This site on an endonuclease from the Terrabacteria group poses a mixed chemical problem. Its helices display leucines and a tyrosine among acidic and basic side chains, with strands and loops alongside, so a binder has to cover nonpolar surface while accommodating the charges around it.

Target sequence: MPKSYNRDLILLAQDLRRNMTEQEKRLWYCFLRHHSLRFQRQKVIDPFIVDFYCAHAHLCIELDGDQHYTEEGLLYDAKRTRILNRYSLQVVRFSNSDVNNNFAAVCMSIDNEVKKQEHSLAENKNKQGEDKLDTGR

Starting minibinder, 75 residues: MSEPMRLLKRLKEKFGKDSLRRVVKIAVNKATPEDRSELLRAFLKFRKTGSPKALERVFEIAKKYLKSDYRKVLS

All structures and binding outcomes here are computed predictions, with no measurements behind them. Each round makes one replacement in the best design so far. Target residues are marked as such; all others belong to the binder.

## Round 1: N29G

N29, in helix 2, lies against target F48 and Y76 and hydrogen-bonds to the tyrosine. The prediction for N29G is a better binder, and it is carried forward. Glycine only grazes target P47. Since giving up contacts helps, the likely explanation is that this spot has little room for a side chain.

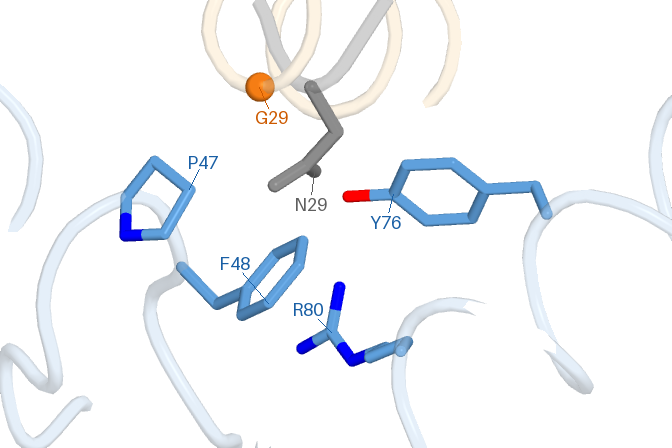
N29G beside target P47, F48, Y76 and R80, with the old side chain gray, the new residue orange and target residues blue. In every panel, a dashed line is a polar contact in that particular model; only those that persist from model to model count as bonds in the text.

## Round 2: K30F

K30, also in helix 2, rests on target Y76. Swapping in phenylalanine is expected to give a stronger binder, and K30F is kept. F30 contacts both target Y76 and K79, although R22 leaves target Q67. The ring probably offers a broader nonpolar face to the tyrosine and the lysine's hydrocarbon stem.

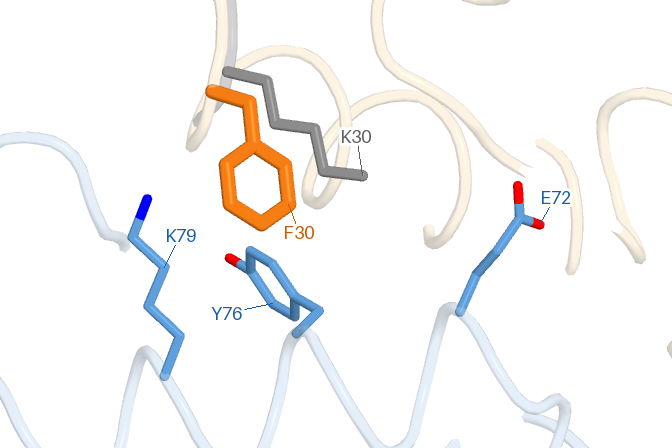
K30F with target E72, Y76 and K79.

## Round 3: R21K

R21, in helix 2, touches target L16 and T21, hydrogen-bonds to the target N19 backbone and forms a salt bridge with target E24. With R21K, predicted binding deteriorates relative to the best design so far, so arginine stays. Lysine retains only target L16 and E24. Charge alone seems insufficient, as arginine's branched tip can engage more partners.

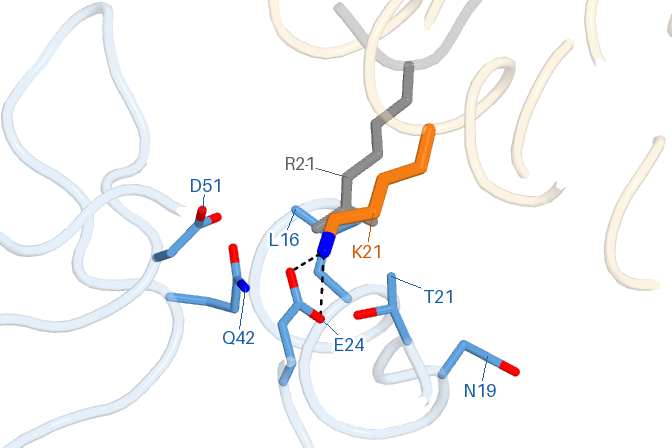
R21K with target L16, N19, T21 and E24.

## Round 4: F15Y

F15, in helix 1, sits against target T70. F15Y leaves the modelled association essentially unaltered and is not adopted. Tyrosine makes the same contact, with no evident partner for its hydroxyl. New contacts elsewhere, P33 with target Y5 and K67 with target E71 and L75, bring no net gain.

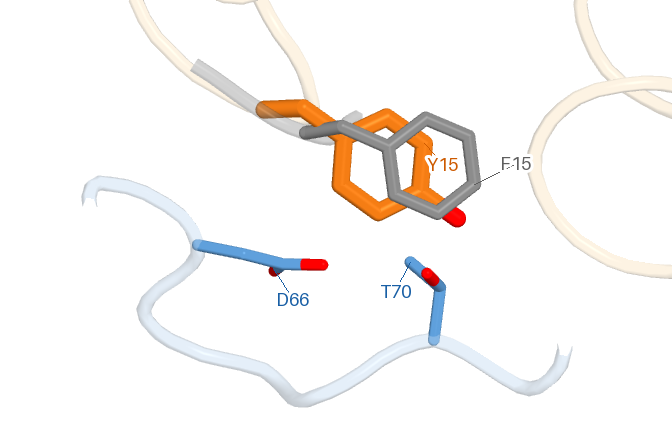
F15Y near target D66 and T70.

## Round 5: D18R

D18, in a loop, touches target T21. The computed effect of D18R is reduced target engagement, and aspartate stays. Arginine still touches that threonine, but R21 no longer does. A second positive charge nearby may disturb R21, outweighing new contacts from L40 to target L9 and R41 to target D8.

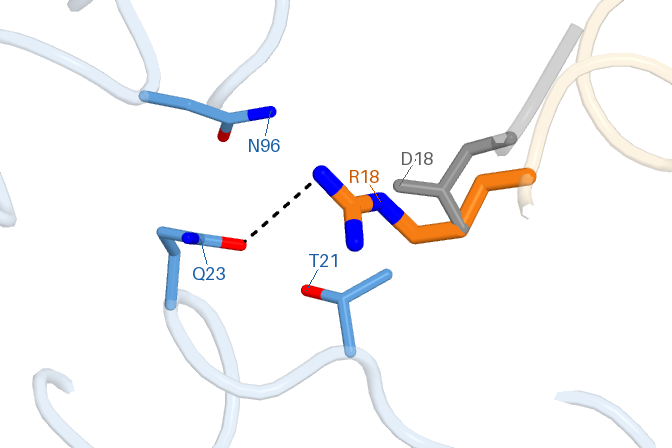
D18R with target T21, Q23 and N96.

## Round 6: L44N

L44, in helix 3, leans on target L11 and D15. The L44N variant is predicted to bind more weakly than the best design so far and is dropped. Asparagine finds no lasting contact, and R47 loses its hydrogen bond to target N19. The polar amide presumably cannot replace leucine's nonpolar packing.

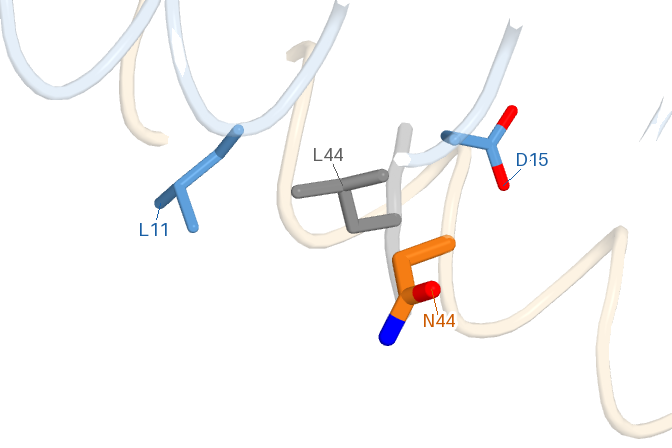
L44N opposite target L11 and D15.

## Round 7: K25H

K25, in helix 2, contacts target L16 and pairs with target D51, close to the like charge of target R80. K25H is predicted to be a worse binder and is set aside. Histidine merely brushes target L16 and Y76. Helix 3 gains contacts, but D18 and R21 both leave target T21. The lost salt bridge is a plausible cause, since histidine is shorter and mostly uncharged.

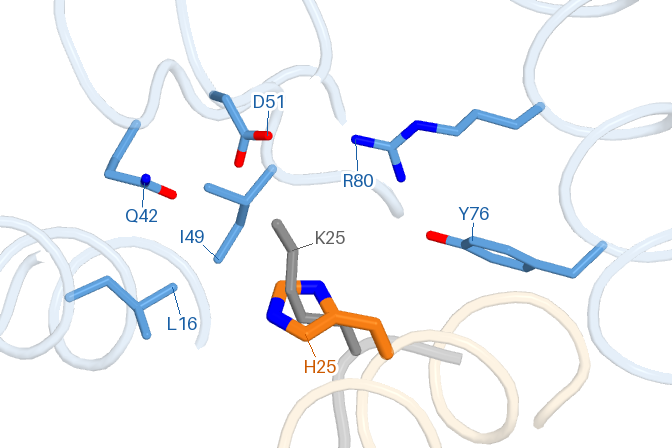
K25H with target L16, D51, Y76 and R80.

## Round 8: K67M

K67, in a loop, lies against target E72 and makes a backbone hydrogen bond with it. Swapping in methionine is expected to strengthen binding, and K67M is carried forward. M67 spreads across target E72, G73 and Y76, while F30 reaches target R80 and L40 reaches target L9. A flexible nonpolar chain likely suits the surface beside the tyrosine better than a charged one.

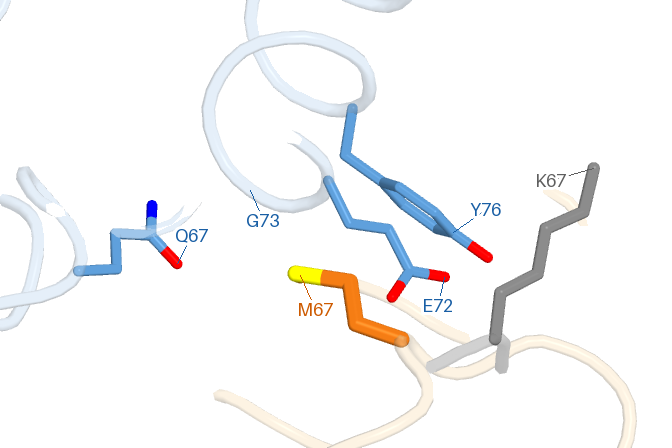
K67M with target Q67, E72, G73 and Y76.

## Round 9: R71K

R71, in helix 5, only skims target E72. With R71K, predicted binding remains about the same, and arginine is retained. Lysine makes no consistent contact, which suggests that this position contributes little to the interface.

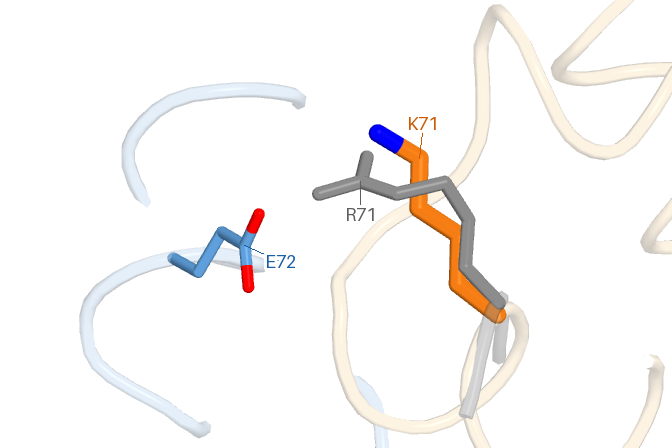
R71K near target E72.

## Round 10: R47Y

R47, in helix 3, forms a salt bridge with target D15 and a hydrogen bond with target N19. R47Y does not appreciably alter the computed association and is not kept. Tyrosine rests against target D15, while R21 takes over the salt bridge and gives up its hydrogen bonds to the target backbone. That rearrangement may offset the loss.

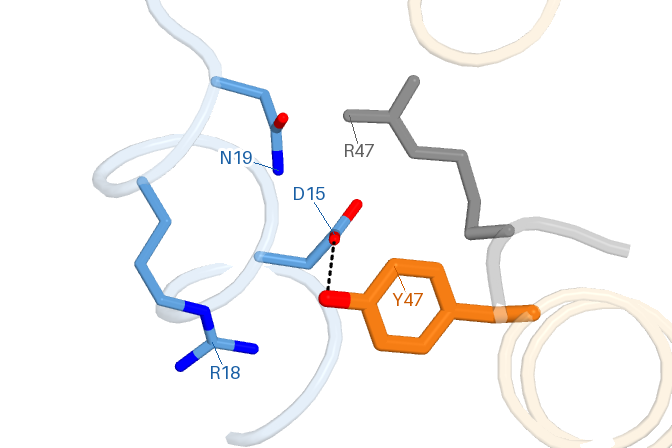
R47Y with target D15, R18 and N19.

## Round 11: L40I

L40, in helix 3, covers target D8, L9 and L12. The modelled effect of L40I is improved target engagement, and it joins the design. Isoleucine touches the same residues, while R41 gains packing against target D8 and M67 a backbone hydrogen bond with target Y76. Its different branching may seat the helix better, though the local contacts do not explain the gain.

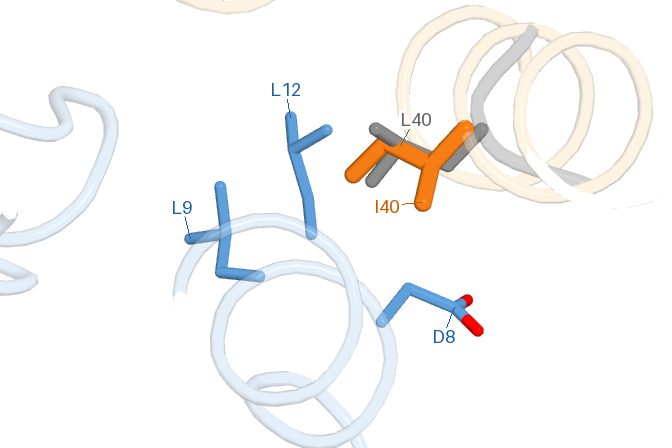
L40I against target D8, L9 and L12.

## Round 12: Y65H

Y65, in helix 4, makes a backbone hydrogen bond with target Y76. Predicted binding of the Y65H variant is on par with the best design so far, and tyrosine stays. Histidine preserves the bond, as is reasonable for a contact made through the main chain.

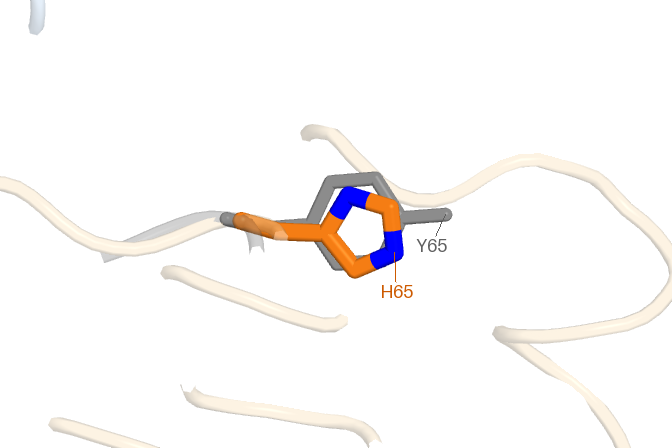
Y65H, with no target residue near enough to be drawn.

## Round 13: K25M

K25 now contacts target L16 and I49, hydrogen-bonds to target Q42 and the target I49 backbone, and pairs with target D51. The prediction for K25M is a worse binder, so lysine remains. Methionine keeps the packing and adds a backbone hydrogen bond with target Y76, but loses lysine's polar contacts. R21 picks up target D51 while losing its bonds to the target backbone. As with histidine, the missing charged tip is the likely cost.

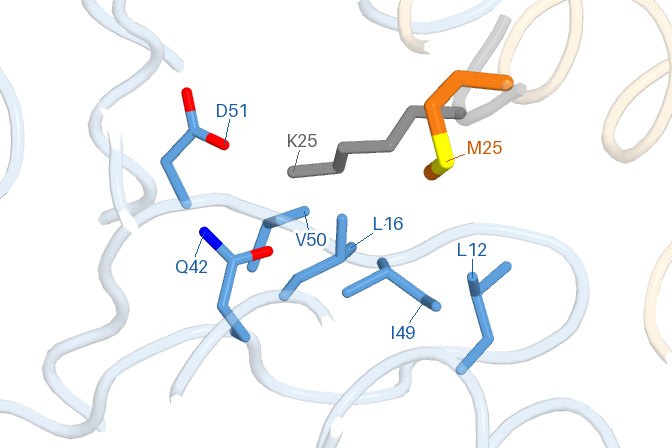
K25M with target L16, Q42, I49 and D51.

## Round 14: G29K

G29 lightly touches target P47 and F48. Swapping in lysine is expected to leave a far weaker binder, and glycine stays. K29 meets target F48 and forms a salt bridge with target E62, but presses against the positive target R80. Backbone hydrogen bonds disappear between K25 and target I49, and from L66 and M67 to target Y76. Crowding would explain both this result and the asparagine one, with repulsion perhaps adding to the penalty here.

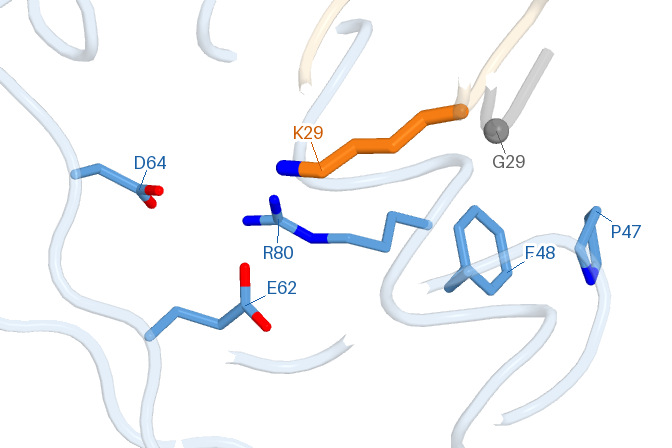
G29K with target P47, F48, E62 and R80.

## Round 15: S37N

S37, in helix 3, hydrogen-bonds to target D8. With S37N, computed binding holds roughly steady, and serine is retained. Asparagine bonds to target N6 instead while resting on target D8, apparently an even trade.

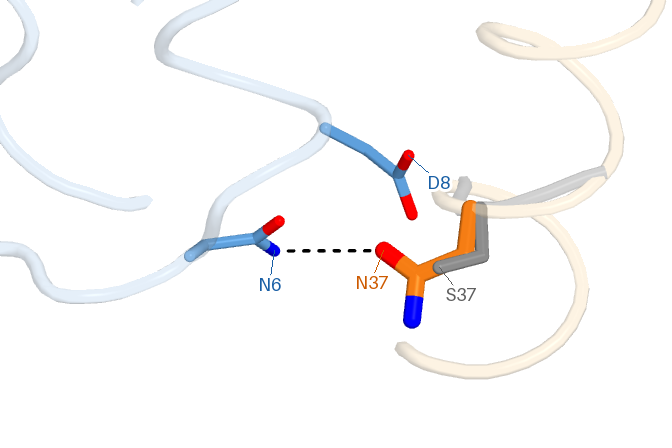
S37N with target N6 and D8.

## Round 16: L66M

L66, in a loop, makes a backbone hydrogen bond with target Y76. Relative to the best design so far, L66M leaves the predicted association much the same and is not adopted. Methionine keeps the bond, and V24 gains contact with target L12. As at position 65, the main chain seems to do the work.

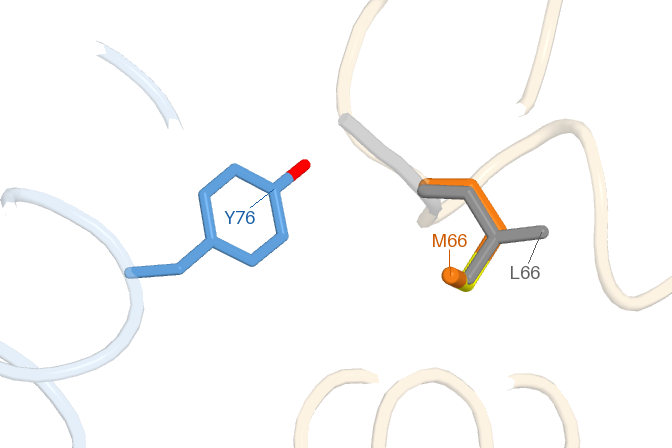
L66M beside target Y76.

## The overall best design

The best design carries N29G/K30F/L40I/K67M. It is predicted to bind far better than the starting design, and its interface is modelled with confidence.

Final sequence: MSEPMRLLKRLKEKFGKDSLRRVVKIAVGFATPEDRSELIRAFLKFRKTGSPKALERVFEIAKKYLMSDYRKVLS

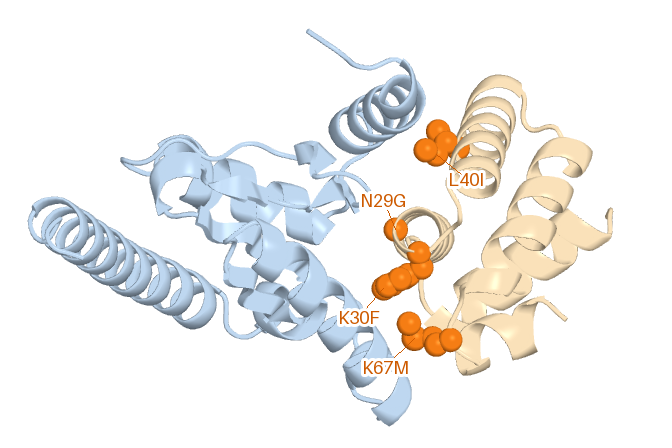
The final complex, with the target pale blue, the binder pale orange and side chains that differ from the start as orange spheres.

## What the predictions favor

The predictions favor nonpolar cover on two patches. Around target L9, L11 and L12, it comes from V28, I40, F43 and L44, with isoleucine preferred to leucine at 40. Around target Y76, it comes from I26, an aromatic ring at 30 and methionine at 67, supported by backbone hydrogen bonds from positions 65 to 67.

They also favor specific positive side chains on helix 2: arginine at 21 for target E24 and the nearby backbone, and lysine at 25 for target D51, Q42 and I49. Position 29 does best as glycine. Positions 15, 37, 47, 65, 66 and 71 each tolerate the one alternative tried, without predicted gain.

The replacements to avoid, by these predictions, are arginine at 18, lysine at 21, histidine or methionine at 25, polar asparagine at 44 and, above all, a long, positive side chain at 29.